# Designing a nanobody against Spizellomyces LAMTOR4

The target is late endosomal/lysosomal adaptor and MAPK and MTOR activator 4 from Spizellomyces.

Target sequence: MSKSAETSSQEHTEVLTALSRSVPDQTGLLILNAVNGTVLASSGDLADDPATAKDVFGMIHDARKAVGATGKNEDLQRINVSLGSCVIVITADERHIYAVKKNN

Starting nanobody binder (numbered sequentially along the chain): QVQLVESGGGLVQAGDSLRLSCAASGLTGDILISGWFRQAPGREREFVASIFKRLGYPYGTDSVKGRFAISRDNAKNTMYLQMNSLKPEDTAVYYCAALASENEDTLVTYWGQGTQVTVSS

Predicted complex (target, then binder):
């Protein structure tokens, strides 16, 4: 049998690839560690794009800081970034940041 | 140790409904995405439907669209597949799968052991 790590990597890729189809019109998916911005998973147009991953992490960090500064005890729900021909939809919980790139 | 346990499979007639459940136990991290796959005899395993924890977008493939509905109860860490208007070609072993975080920087794929759905004419 292949090493456990090799088998897990194939299953991880298969599941991620299949599940990335679940967002209509999406062209890329990105999942980051919310604390340090490490790329945990990526697919499509967002695979091999560390610059976008860094920007997504920065945007969530700054938006959460701005929401906290209001003192209204509200949680950030979503950031939509319009980029001409596409939109990047960004959301987060305490542990993870999720970004989906979609055609307009 | 994380385990995914499917239930709700069985033998039914064409046109019947079944509801599959996938319960996660032993979870120390978060399930980020979960879904269902199926494998019929002599065929490769195929994707059926999925749902994101945070984004809330249920999705099903064209072959099951309109007949199957996926949902999730985050409080119970349980995912459901409602299967309506079943056809003999839906006969397969149905597996639930989840992409979950365990460590700060590690994602792990978990699979259930499968539940048989058999649809007779």
């Amino acid at each position: 049998m292949s090493k456990s790590a090799e088998t897990s990597s194939q299953e991880h890729t298969e599941v991620l690839t299949a599940l990335s189809r679940s967002v209509p019109d999406q062209t890329g998916l990105l999942i980051l560690n919310a604390v340090n911005g490490t790329v945990l998973a990526s697919s499509g147009d967002l695979a091999d794009d560390p610059a976008t991953a860094k920007d997504v992490f920065g945007m969530i960090h700054d938006a959460r800081k701005a929401v906290g500064a209001t003192g209204k005890n509200e949680d950030l729900q979503r950031i939509n970034v319009s980029l001409g021909s596409c939109v990047i939809v960004i959301t987060a919980d305490e542990r993870h940041i999720y970004a989906v790139k979609k055609n307009n | 140790q994380v385990q995914l346990v499917e239930s709700g499979g069985g033998l039914v007639q064409a046109g019947d409904s079944l509801r599959l459940s996938c319960a996660a136990s032993g979870l120390t991290g978060d399930i980020l995405i979960s879904g269902w796959f199926r494998q019929a005899p002599g065929r490769e395993r195929e994707f059926v439907a999925s749902i994101f924890k945070r984004l809330g977008y249920p999705y099903g493939t064209d072959s099951v669209k309109g007949r199957f509905a996926i949902s999730r109860d985050n409080a119970k860490n349980t995912m459901y597949l409602q299967m309506n208007s079943l056809k003999p070609e839906d006969t397969a072993v149905y597996y639930c799968a989840a992409l979950a975080s365990e460590n700060e920087d590690t994602l792990v794929t978990y699979w259930g052991q499968g539940t048989q759905v058999t649809v007779s004419s």

All structures and changes in binding described here are predictions, not measurements.

## Candidate 1

Q: How does the starting binder fare with proline in place of Tyr59 (CDR2) and tryptophan in place of Leu107 (CDR3)?

A: It comes out behind in the prediction. Originally, Tyr59 rests against target Arg21, and Leu107 against target His12 and Leu40. The edited binder has no reliable pose, so the cause is unclear.

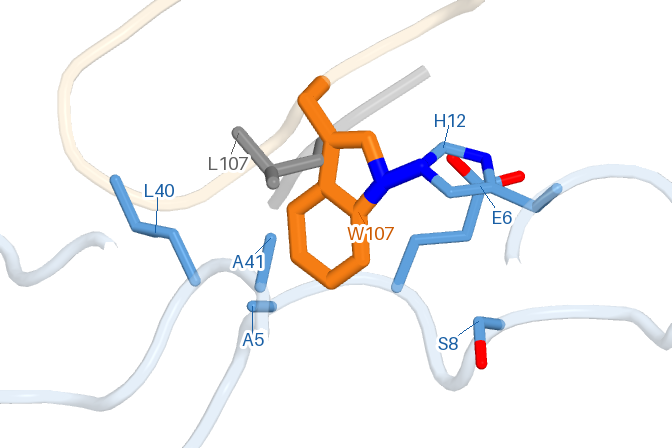
Tryptophan in place of Leu107 near target His12, Leu40 and Ala41, with the old side chain gray, the new one orange and target residues blue. Throughout, dashed lines are the polar contacts of just the one model drawn; the discussion ignores those that don't recur across predictions.

## Candidate 2

Q: What follows from asparagine in place of Asp30 (CDR1), with alanine in place of Phe52 and proline in place of Leu55 (CDR2)?

A: The edits are predicted to be tolerated, without clear gain. Asn30 trades a salt bridge to target Arg95 for a hydrogen bond and removes a like charge near target Asp93. Position 52 loses target Leu29, and position 55 loses target Thr91 and Val100. The pose shifts, bringing binder Tyr57 and Pro58 onto target Tyr98 and Val100, which may compensate.

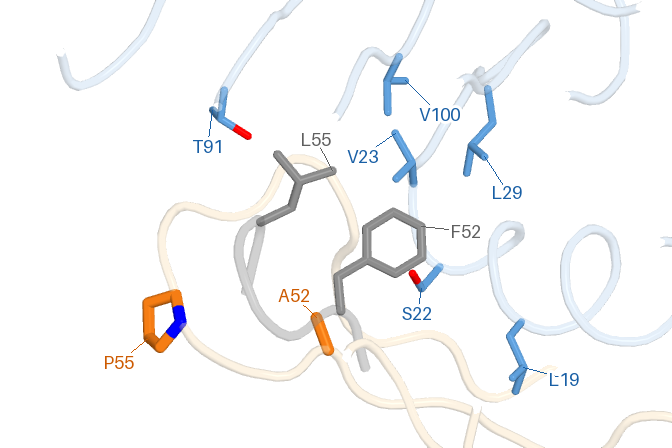
Alanine in place of Phe52 and proline in place of Leu55, near target Leu29, Thr91 and Val100.

## Candidate 3

Q: What about valine in place of Leu55, tryptophan in place of Tyr59 and phenylalanine in place of Leu107?

A: This candidate comes out about level in the prediction. In a shifted pose, Val55 loses the leucine's contacts, while Trp59 leaves target Arg21 for the strand surface around Leu29, Tyr98 and Val100. Phe107 lies against target Ile31, Leu40 and Ala41. The new aromatic packing may offset the losses.

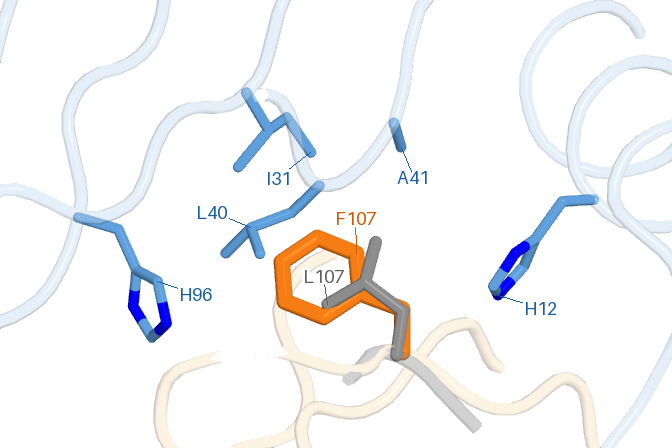
Phenylalanine in place of Leu107, near target His12, Ile31, Leu40 and Ala41.

## Candidate 4

Q: How does the binder respond to isoleucine in place of Phe52, tyrosine in place of Arg54 and tyrosine in place of Leu107?

A: The combination is predicted to be damaging. It replaces the ring on target Leu29, an arginine hydrogen-bonded to target Thr91 and the Ala92 backbone, and the leucine on target Leu40. No dependable pose emerges to show which matters.

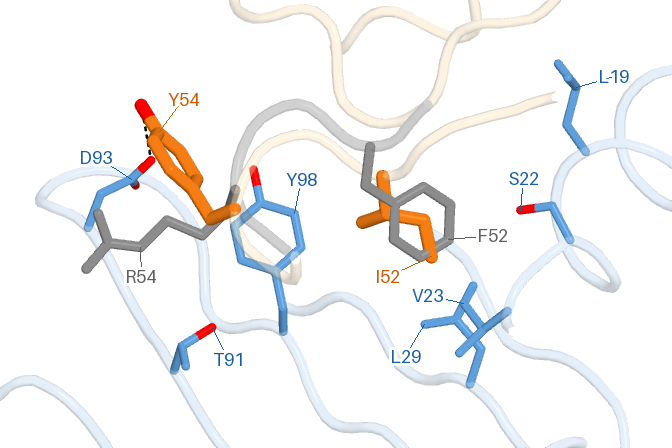
Tyrosine in place of Arg54 and isoleucine in place of Phe52, near target Leu29, Thr91 and Tyr98.

## Candidate 5

Q: What happens with phenylalanine in place of Tyr57 (CDR2), plus glutamate in place of Ser101 and serine in place of Val108 (CDR3)?

A: The candidate comes out ahead in the prediction and becomes the best design so far. Ser101 only grazed target His96, whereas Glu101 hydrogen-bonds to it and forms a salt bridge with target Arg95. Phe57 and Ser108 merely brush the target. The charge pairing is a plausible contributor, though not tested alone.

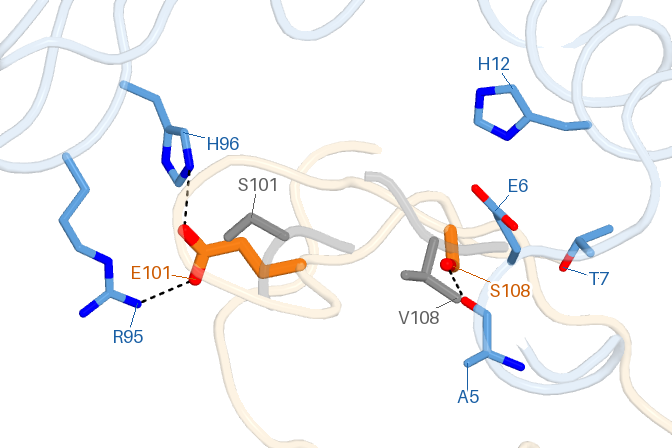
Glutamate in place of Ser101 and serine in place of Val108, near target Glu6, His12, Arg95 and His96.

## Candidate 6

Q: What is the effect of glutamate in place of Arg54 and lysine in place of Leu107?

A: The pair is predicted to be severely damaging. Arg54 had hydrogen-bonded to the target backbone at Leu76 and Ala92, and Leu107 had covered target Leu40. With no trustworthy new pose, the reason is speculative: glutamate may be repelled by target Asp93, and lysine may suit a hydrophobic site poorly.

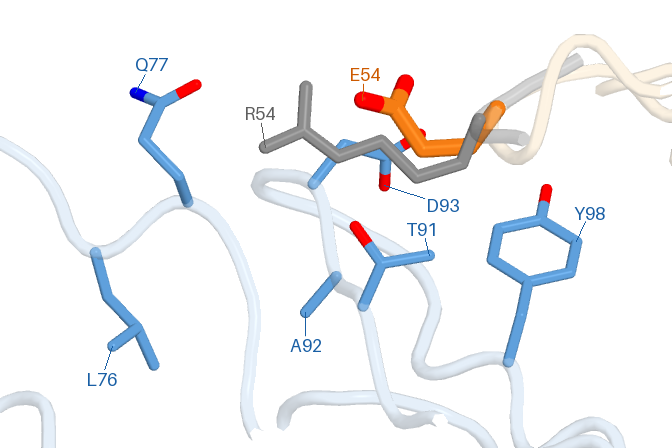
Glutamate in place of Arg54, near target Leu76, Thr91, Ala92 and Asp93.

## Candidate 7

Q: Where do valine in place of Glu102 and serine in place of Asn103, both in CDR3, leave the binder?

A: It comes out far ahead in the prediction, and both edits are kept. Neither new residue holds a steady contact, so direct interactions do not explain this. Glu102 had lightly touched target Glu6, and removing that like charge may help. Elsewhere, the binder's Leu4 backbone gains a hydrogen bond to target Ser4, and its Phe52 reaches target Val100.

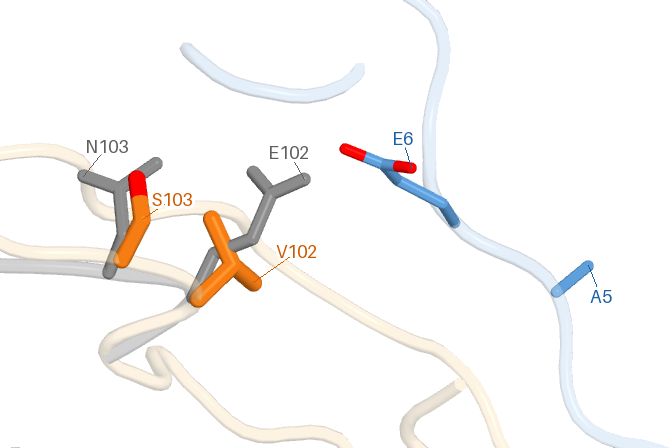
Valine in place of Glu102 and serine in place of Asn103, near target Ala5 and Glu6.

## Candidate 8

Q: What comes of alanine in place of Pro58 (CDR2) and serine in place of Thr106 (CDR3)?

A: The candidate falls far behind the best design so far in the prediction. Neither original residue steadily touched the target, and Ser106 only skims target Leu40. Losses appear elsewhere, including binder Phe47 on target Arg21 and binder Phe52 on target Ser20. Proline's rigid ring may help shape CDR2.

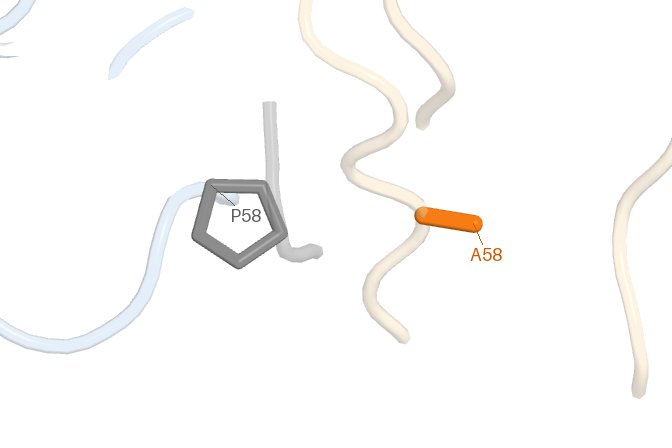
Alanine in place of Pro58, with the old binder laid onto the new pose and no target residue close enough to draw.

## Candidate 9

Q: How do asparagine in place of Ser34 and arginine in place of Gly35, both in CDR1, affect the binder?

A: They are predicted to be highly damaging. Both small residues sat just within reach of target Leu19. Asn34 has no lasting contact, and Arg35 forms a salt bridge with target Glu14, but in a different pose. Larger side chains may not fit against this target helix.

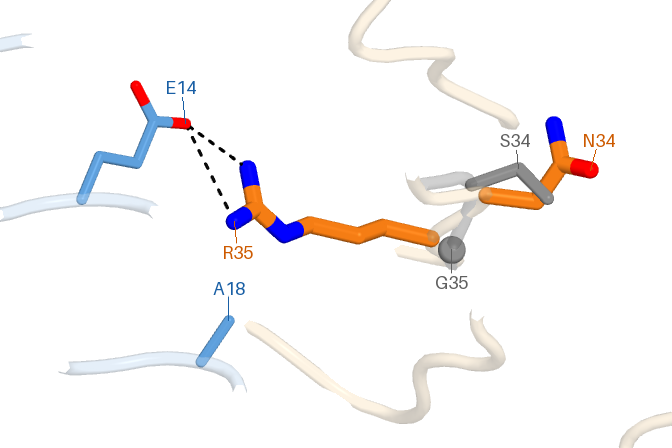
Arginine in place of Gly35 and asparagine in place of Ser34, near target Glu14 and Ala18, with the old binder laid onto the new pose.

## Candidate 10

Q: What results from valine in place of Gly35, glutamate in place of Tyr59 and histidine in place of Tyr110 (CDR3)?

A: This set comes out behind in the prediction. Val35 gains packing on target Leu19, but the tyrosines' contacts go: position 59 leaves target Pro24 and position 110 leaves target Glu6. Binder Ser50 also loses its hydrogen bond to the target's Leu19 backbone. The losses seem to outweigh the gain.

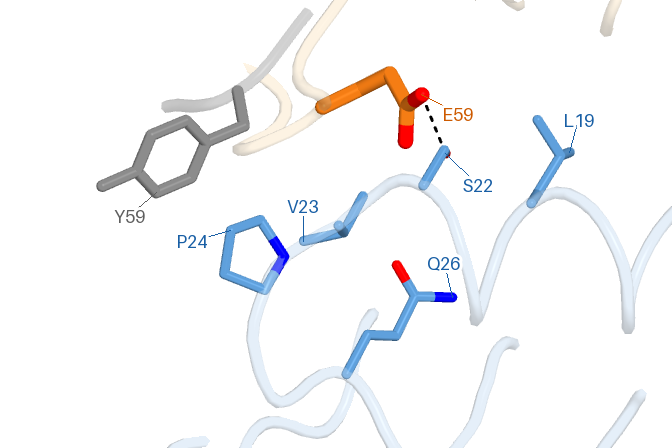
Glutamate in place of Tyr59, near target Ser22, Val23 and Pro24.

## Candidate 11

Q: What about alanine in place of Tyr59 with tryptophan in place of Leu107?

A: The prediction puts this pair far behind. Ala59 gives up target Pro24. Trp107 loses target Ile31 but spreads over His12, Leu16, Leu40 and Ala41, hydrogen-bonding to the Leu40 backbone. Broader contact here does not rescue the design, and either edit could be responsible.

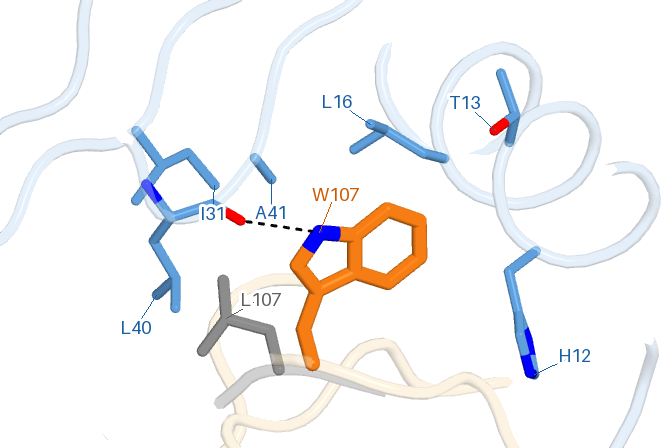
Tryptophan in place of Leu107, near target His12, Leu16, Ile31, Leu40 and Ala41.

## Candidate 12

Q: How does CDR3 take alanine in place of Leu107 and lysine in place of Thr109?

A: The change is predicted to be very damaging. Ala107 keeps target Leu40 but loses Ile31. Lys109 still engages target His12 and Val15 and adds Leu16, but drops threonine's hydrogen bonds to target Thr7. That may loosen the hold on the target's N-terminal segment.

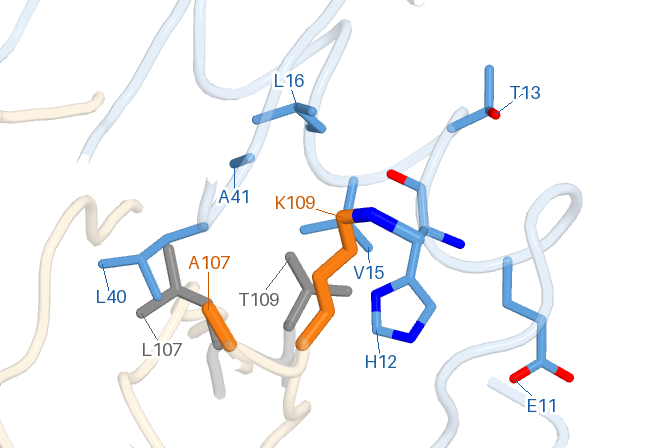
Lysine in place of Thr109 and alanine in place of Leu107, near target His12, Val15, Leu16 and Leu40.

## Candidate 13

Q: What happens with serine in place of Arg54 and valine in place of Leu107?

A: The pair is predicted to be advantageous, giving a new best design so far. Ser54 gives up arginine's bonds to the target backbone, yet still hydrogen-bonds to target Thr91 and touches Tyr98. Val107 retains target Leu40, while binder Ile33 takes over target Ile31. Compact side chains may let neighbouring residues settle more closely.

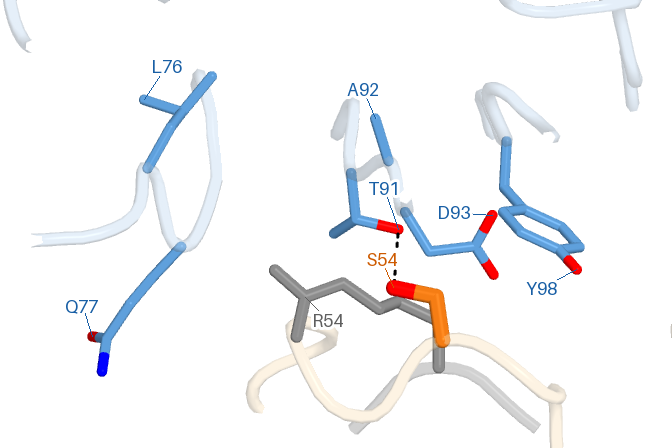
Serine in place of Arg54, near target Thr91, Ala92 and Tyr98.

## Candidate 14

Q: What follows from arginine in place of Ser54 and serine in place of Pro58?

A: The candidate comes out far behind in the prediction. Arg54 regains its bonds to the target backbone at Leu76 and Ala92, but position 58 loses target Arg78, which proline had come to rest against. Binder Gly56 loses its backbone hydrogen bond to that same residue. A reshaped CDR2 is a possible cause, though the edits cannot be separated.

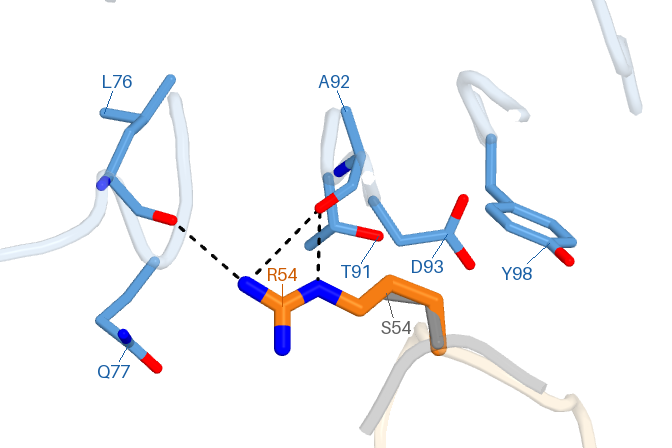
Arginine in place of Ser54, near target Leu76, Thr91, Ala92 and Tyr98.

## Candidate 15

Q: What is the effect of lysine in place of Pro58 and glutamate in place of Asp105 (CDR3)?

A: Heavy damage is predicted. Lys58 loses target Arg78, whose charge it shares. Glu105 keeps target Thr38 but loses aspartate's hydrogen bond to Asn33 and its packing on Leu40. Despite the unchanged charge, the longer side chain may misplace its carboxylate.

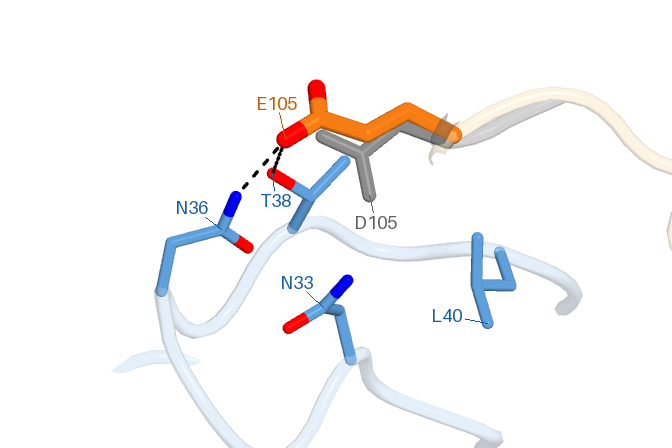
Glutamate in place of Asp105, near target Asn33, Thr38 and Leu40.

## Candidate 16

Q: How does the binder fare with alanine in place of Val107 and tyrosine in place of Ser108?

A: It ends up far behind in the prediction. Ala107 hardly reaches target Leu40, and Tyr108 loses the hydrogen bond serine had formed with target Glu6. The pose shifts, and binder Lys53 loses its salt bridge to target Asp93. Alanine may be too short here, or tyrosine too bulky.

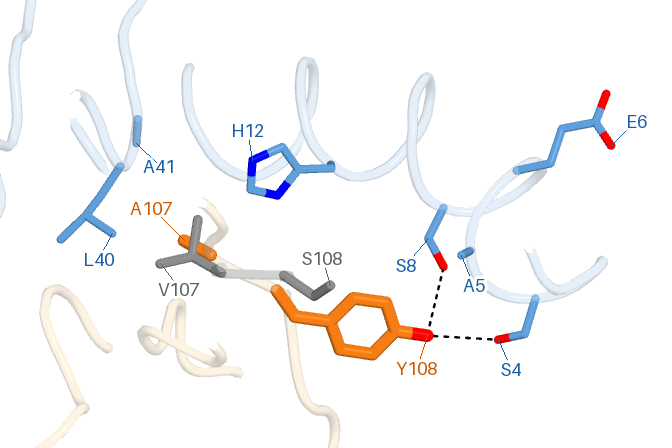
Tyrosine in place of Ser108 and alanine in place of Val107, near target Glu6, His12 and Leu40.

## What this target wants

The best design overall is candidate 13, which also carries the edits from candidates 5 and 7. It comes out far ahead of the start in the prediction, with a confidently modelled interface.

Final sequence: QVQLVESGGGLVQAGDSLRLSCAASGLTGDILISGWFRQAPGREREFVASIFKSLGFPYGTDSVKGRFAISRDNAKNTMYLQMNSLKPEDTAVYYCAALAEVSEDTVSTYWGQGTQVTVSS

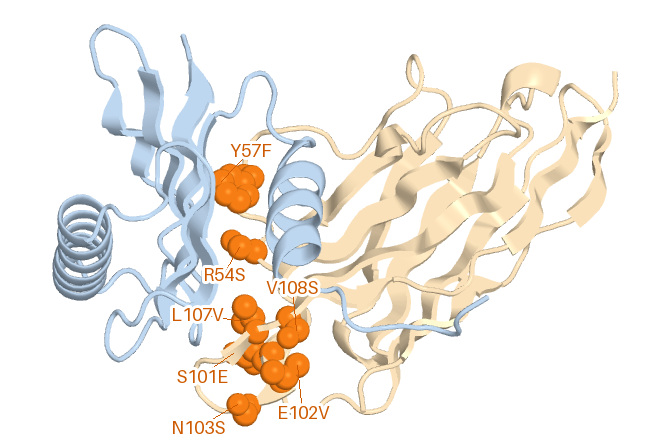
The final complex, with the target pale blue, the binder pale orange and side chains that differ from the start as orange spheres.

The predictions favor hydrophobic cover for the target's helix and strands. Binder Ile33, Phe37, Phe47, Leu99 and Trp111 meet the helix from Val15 to Arg21. Binder Leu32 covers target Ile31, and the aromatic rings at binder positions 52, 57 and 59 spread over target Leu29, Val89, Tyr98 and Val100. A medium-sized nonpolar residue such as valine suits binder position 107, against target Leu40.

Around this core, they favor acidic binder residues at 30 and 101 facing target Arg95, and binder Lys53 facing target Asp93. Short polar side chains supply hydrogen bonds: binder Ser50, Ser54, Asp105, Ser108 and Thr109 pair with target Ser22, Thr91, Asn33, Glu6 and Thr7, respectively. Uncharged residues are favored at binder 102 and 103.

The predictions argue against replacing binder Pro58, enlarging Gly35, removing the aromatic ring at 59, or putting alanine, lysine, tyrosine or tryptophan at 107. Every candidate combines edits, so these preferences for individual positions remain inferences.